The target is a site-specific integrase from Brevibacillus, possibly a single domain of it: MNPIAEFEQYLVENGTAPKTIESYVGDVKGFCVYLEGMGVEQPTDLKRFYVSSYKSHLTENKYAVATINKKINSLQAFNCS

The starting antibody Fv, numbered sequentially along each chain: VH: QVQLVQSGAEVKKPGSSVKVSCKASGGKLFFQRISWVRQAPGQGLEWMGWILKLEDTINYAQKFQGRVIITADESSNTAYMELNSLKSEDTAVYYCAKRAPSSGYPKPDPYGQDFAIWGQGTMVTVSS VL: DIVLTQTPLSLPVSLGDQASISCRSSQSLLHSNGNTYLHWYLQKPGQSPKLLIYKVSNRFSGVPDRFSGSGSGTDFTLKISRVEAEDLGVYFCSQSSESFPLTFGAGTKLELK

Every structure described here, and every gain, loss or tie, is a computational estimate rather than a measurement.

## Trial 1: VH L54Y

VH L54, in CDR-H2, rests against C32 and V33 on a target helix. Replacing it with tyrosine is disfavored by the calculation. The variant cannot be placed reliably on the target, so its contacts are unknown. One possibility is that a large, rigid ring fits poorly where a compact aliphatic side chain sat.

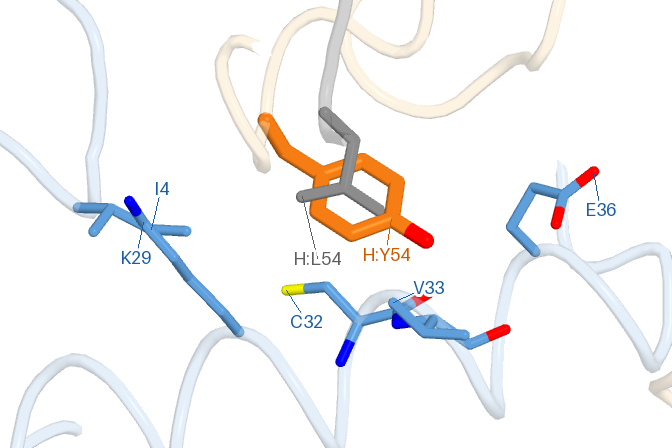
VH L54Y near target I4, K29, C32, V33 and E36, with the old side chain in gray, the new one in orange and the target in blue. Throughout, dashed lines are the polar contacts of just the one model drawn; only those that persist from model to model count as bonds in the text.

## Trial 2: VH R33H/L54D/P106W

VH R33, in CDR-H1, forms a salt bridge with target E36. VH L54 lies on target C32 and V33, and VH P106, in CDR-H3, only grazes target Y34 and S53.

Predicted affinity falls sharply, and the model gives no dependable arrangement for the complex. Histidine is shorter than arginine and mostly uncharged, aspartate brings a charge to a hydrophobic contact, and tryptophan adds considerable bulk. Any of them could be responsible.

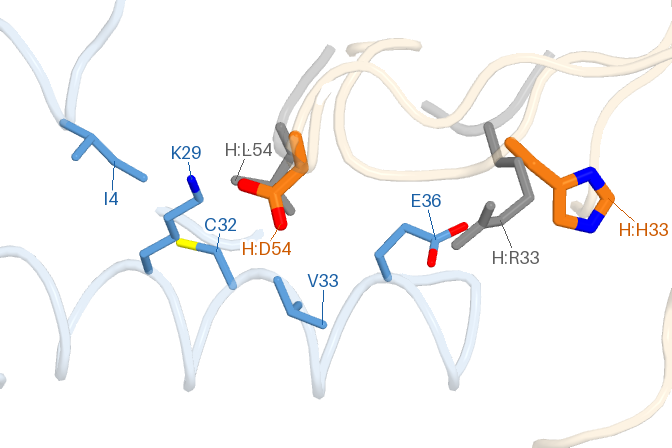
VH L54D and R33H, laid onto the parent's pose, with target I4, K29, C32, V33 and E36.

## Trial 3: VH R33E/P101F/D109E

Alongside VH R33, the partner of target E36, this trial changes two CDR-H3 residues. VH P101 sits against target E41, and the backbone of VH D109 hydrogen bonds to that of target G37.

The combination is computed to be strongly unfavorable, and its binding mode is uncertain. Glutamate at VH 33 would face another negative charge, and losing the proline could loosen the loop, but these effects cannot be separated.

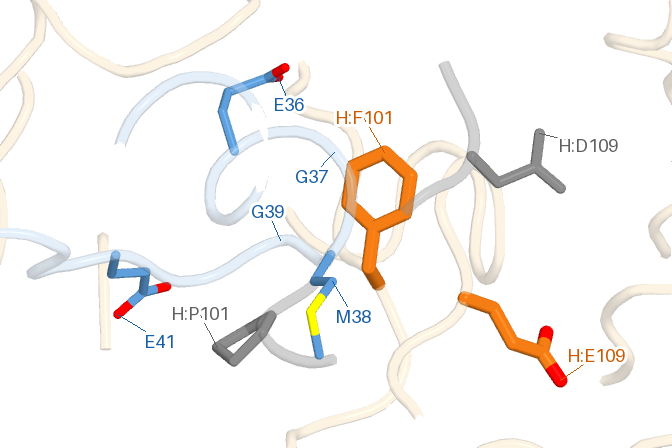
VH P101F and D109E, laid onto the parent's pose, with target E36, G37, M38, G39 and E41.

## Trial 4: VH Y105S

VH Y105, in CDR-H3, makes only glancing contact with target M38. With serine in its place, predicted affinity is essentially unchanged, and the parent sequence is kept. Serine brushes the same methionine, while VH P108 picks up a contact with target H57. The ring seems to contribute little in this setting.

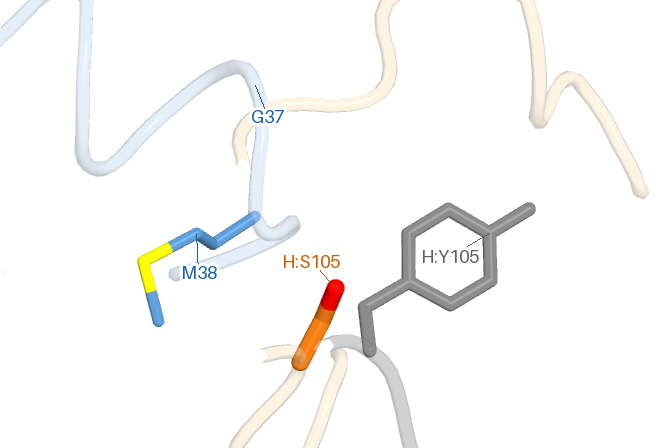
VH Y105S beside target G37 and M38.

## Trial 5: VH L54F

The leucine against target C32 and V33 now becomes phenylalanine. The calculation disfavors this replacement and leaves the pose unresolved. Since phenylalanine lacks tyrosine's hydroxyl and also loses to leucine, the size or shape of the ring is the likelier problem for both.

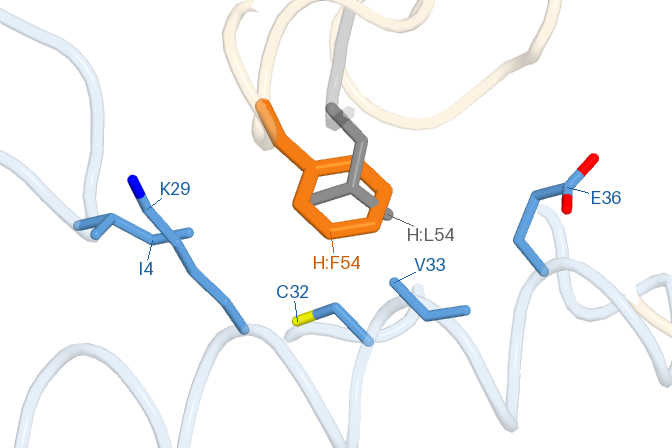
VH L54F with target I4, K29, C32, V33 and E36.

## Trial 6: VH R33L

VH R33 both lies against target E36 and pairs with its charge. When it becomes leucine, predicted affinity falls. There is no trustworthy pose to inspect, but leucine cannot form a salt bridge, and hydrophobic contact is probably a poor substitute next to a carboxylate.

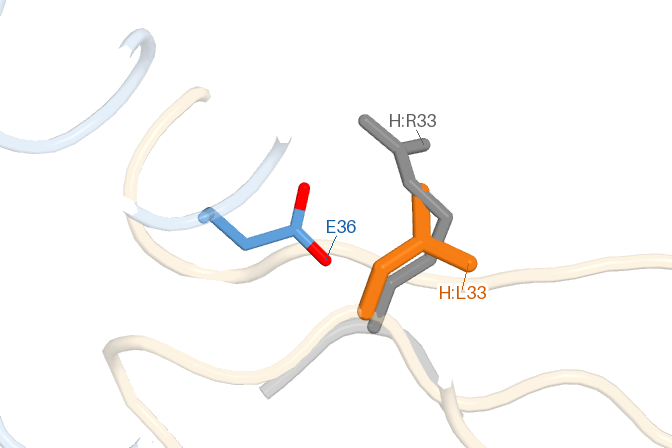
VH R33L and target E36.

## Trial 7: VH R33N

Here the arginine paired with target E36 gives way to a small polar residue. Asparagine is computed to be unfavorable, and the placement of the antibody is again uncertain. An amide can donate hydrogen bonds, but it has neither arginine's reach nor its charge, which suggests that polarity alone is not enough.

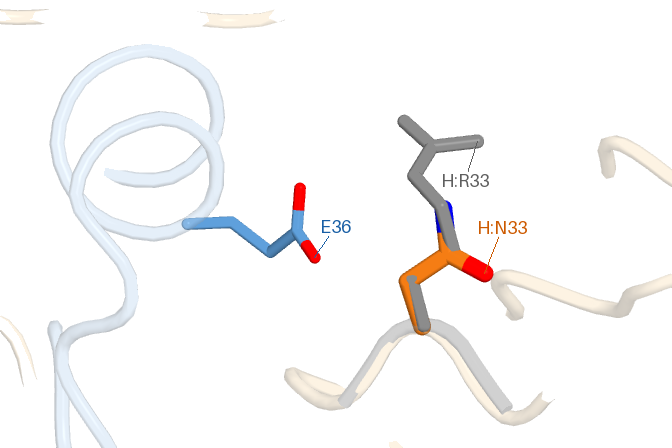
VH R33N and target E36.

## Trial 8: VH L52F/K107E/Q113D

VH L52, in CDR-H2, touches target E36. In CDR-H3, VH K107 forms a salt bridge with target E60, while VH Q113 has no lasting contact with the target.

Together the replacements are disfavored by the calculation, which yields no reliable complex. Reversing the charge opposite target E60 is a plausible cause, though the added ring or the extra aspartate near an acidic surface could also matter.

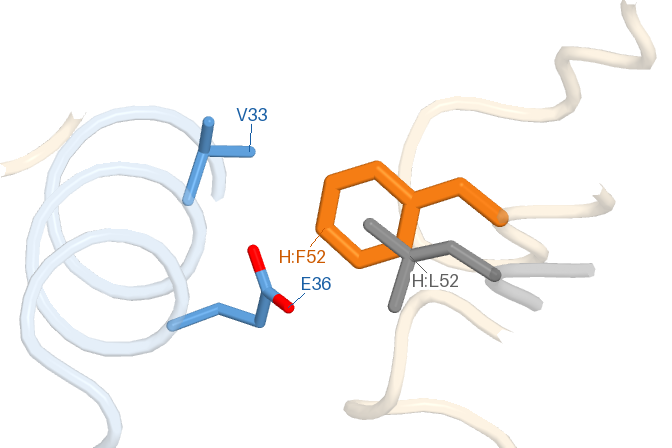
VH L52F with target V33 and E36.

## Trial 9: VH F30Q

VH F30, in CDR-H1, leans on N2, in a loop at the start of the target chain. Predicted affinity falls with glutamine, and the new contacts cannot be assigned with confidence. Although asparagine is polar, it may be better served here by a broad ring to lie against than by another flexible amide.

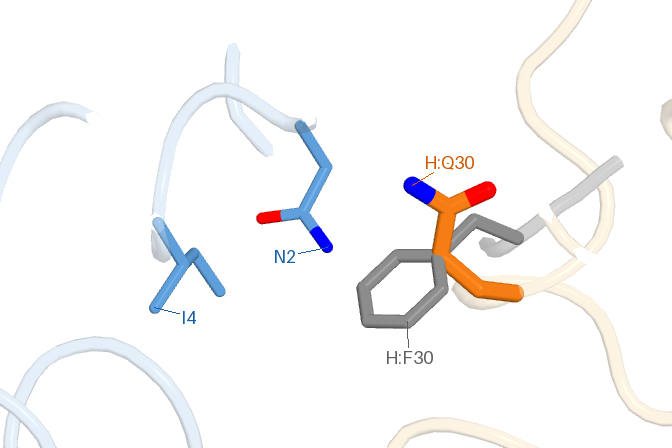
VH F30Q near target N2 and I4.

## Trial 10: VH R99K

VH R99, in CDR-H3, hydrogen bonds to the backbone of target G37 and touches target G39. The calculation favors lysine, and this variant becomes the parent sequence.

VH K99 keeps the hydrogen bond and now lies against target G37 itself. Nearby, VH R33 gains a backbone hydrogen bond to target E36. VH P110 takes over from VH P108 against target Y34 and G37, and VH L52 leaves target E36. Lysine's smaller charged tip may let the loops settle more closely around the end of this helix.

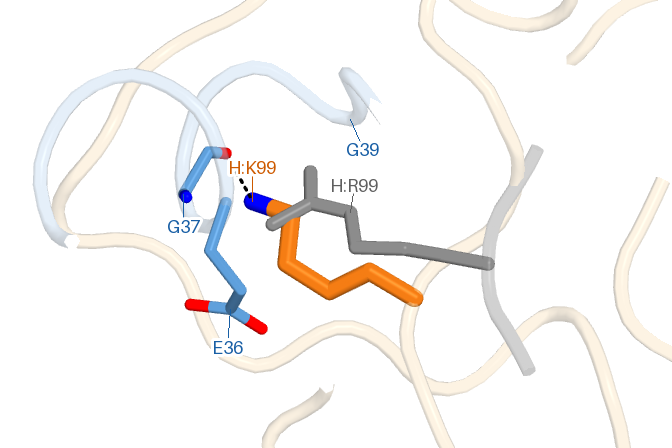
VH R99K with target E36, G37 and G39.

## Trial 11: VH F30Y

The phenylalanine resting on target N2 gains a hydroxyl group. Predicted affinity rises, and VH Y30 joins VH K99 in the parent sequence.

Tyrosine keeps the contact with target N2, consistent with the preference for a ring suggested by the glutamine result. The added hydrogen bond appears elsewhere, between VH Y111 and target N61. The hydroxyl may suit its polar surroundings, but the local contacts do not explain the gain.

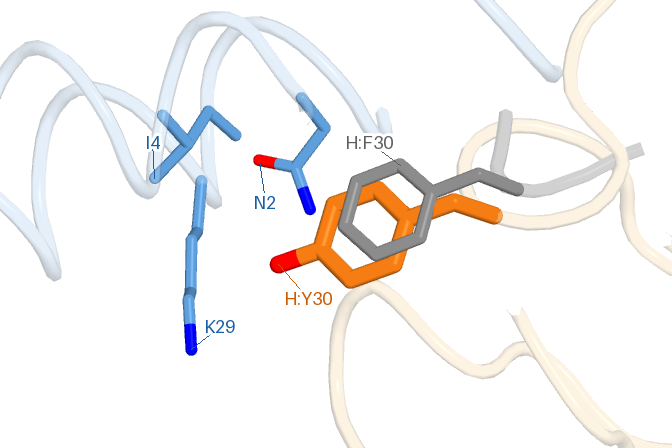
VH F30Y near target N2, I4 and K29.

## Trial 12: VH D114Q

VH D114 lies in CDR-H3 and has no persistent contact with the target. Its replacement by glutamine is computed to be strongly unfavorable.

Glutamine makes no steady contact either, yet the pose shifts. VH R33 and S102 lose backbone hydrogen bonds to target E36 and G39, respectively, and VH Q32 comes off target E41. VH G26 gains a hydrogen bond to target Q42, and VH K99 and P101 move against target G39. The effect is probably indirect, perhaps through the shape of CDR-H3 in this parent sequence.

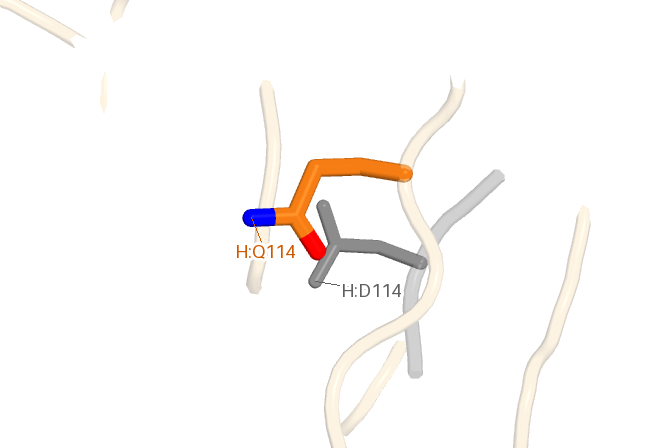
VH D114Q, with no target residue close enough to be drawn.

## Trial 13: VH Y111T

VH Y111, in CDR-H3, lies against target H57 and hydrogen bonds to both it and target N61. With threonine, predicted affinity falls. The new residue has no stable hold on the target, and VH Q32 also loses its packing against target E41. Threonine retains a hydroxyl but is probably too short to deliver it to that helix, and it offers the histidine no ring.

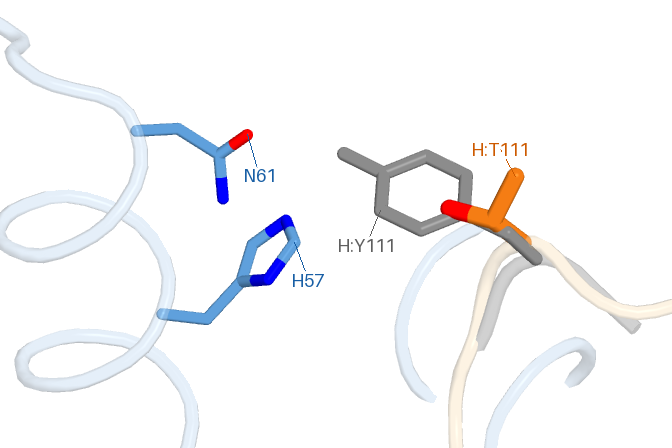
VH Y111T with target H57 and N61.

## Trial 14: VH L54I/D114Q/I117N

In the current parent sequence, VH L54 touches target K29, C32 and V33. Neither VH D114 nor VH I117, at the end of CDR-H3, is in steady contact with the target. The combination is strongly favored by the calculation, and all three replacements are carried forward.

VH I54 now sits against target I4 and K29, and VH N117 hydrogen bonds to target E41, while VH Q114 stays out of contact. VH G26 gains a hydrogen bond to target Q42, and VH K28 meets target P3. VH Q32 switches its hydrogen bond from the backbone of target E41 to that of V40, and VH S102 leaves target G39.

A compact hydrophobe at VH 54 and a new donor for the glutamate are both plausible benefits, but neither is tested alone. VH D114Q was strongly disfavored by itself, so its cost is either outweighed or changed by its companions.

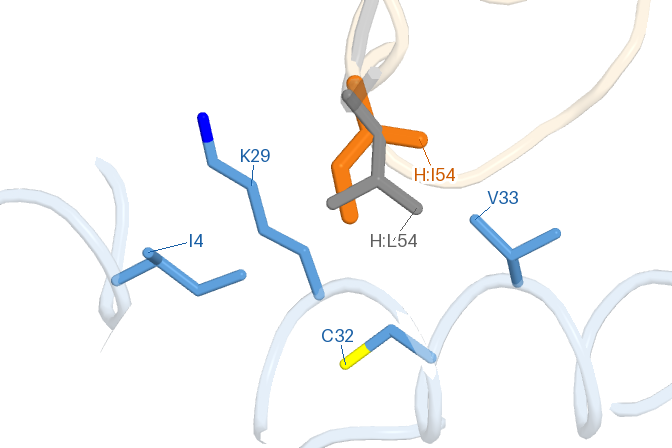
VH L54I with target I4, K29, C32 and V33.

## Trial 15: VH R33G

VH R33 now holds target E36 through both a salt bridge and a backbone hydrogen bond. Glycine is computed to be unfavorable, so arginine stays. The backbone bond survives while the salt bridge disappears. Together with the leucine and asparagine results, this points to the charged side chain as the valuable part.

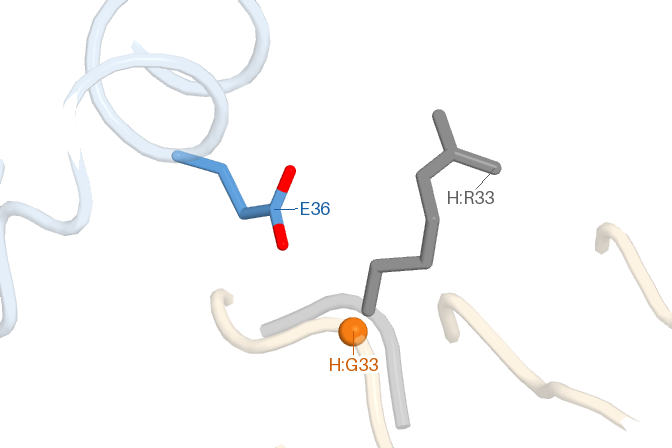
VH R33G and target E36.

## The resulting design

The best design comes from trial 14 and carries VH F30Y/L54I/R99K/D114Q/I117N, with VL unchanged. Its predicted affinity is far above that of the start, and its interface is modelled with confidence.

Its sequence is: VH: QVQLVQSGAEVKKPGSSVKVSCKASGGKLYFQRISWVRQAPGQGLEWMGWILKIEDTINYAQKFQGRVIITADESSNTAYMELNSLKSEDTAVYYCAKKAPSSGYPKPDPYGQQFANWGQGTMVTVSS VL: DIVLTQTPLSLPVSLGDQASISCRSSQSLLHSNGNTYLHWYLQKPGQSPKLLIYKVSNRFSGVPDRFSGSGSGTDFTLKISRVEAEDLGVYFCSQSSESFPLTFGAGTKLELK

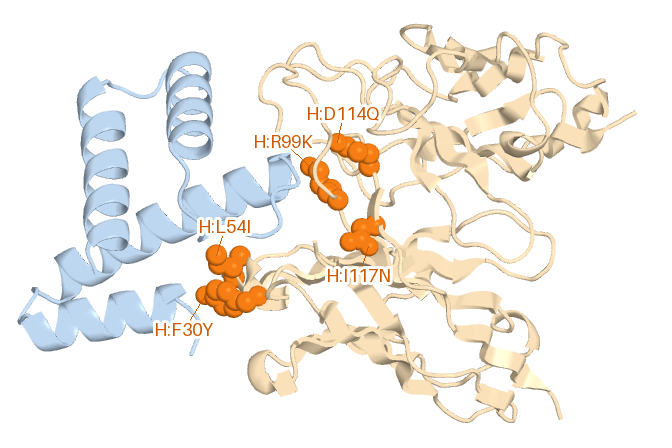
The whole final complex, with the target in pale blue, the antibody in pale orange and the side chains that differ from the start as orange spheres.

The predictions favor a binder that meets this target's acidic residues with positive charges and hydrogen bond donors. The clearest case is arginine at VH 33 opposite target E36. VH K98 and N117 engage target E41, and VH K107 pairs with target E60, though none of these is tested alone. At VH 99, lysine is preferred to arginine for reaching the backbone of target G37.

Around these polar contacts, the predictions favor tyrosine at VH 30 against target N2, tyrosine at VH 111 against target H57, and a compact aliphatic residue at VH 54. In the final model, VH F31 covers the patch around target P3, I4 and C32, while VH P108 and P110 lie on target Y34 and M38.

The calculations argue against aromatic rings at VH 54, giving up the charge at VH 33, and trading the rings at VH 30 or 111 for smaller polar side chains. They also suggest judging a position such as VH 114 together with its neighbors, since a residue can affect the predicted fit without touching the target.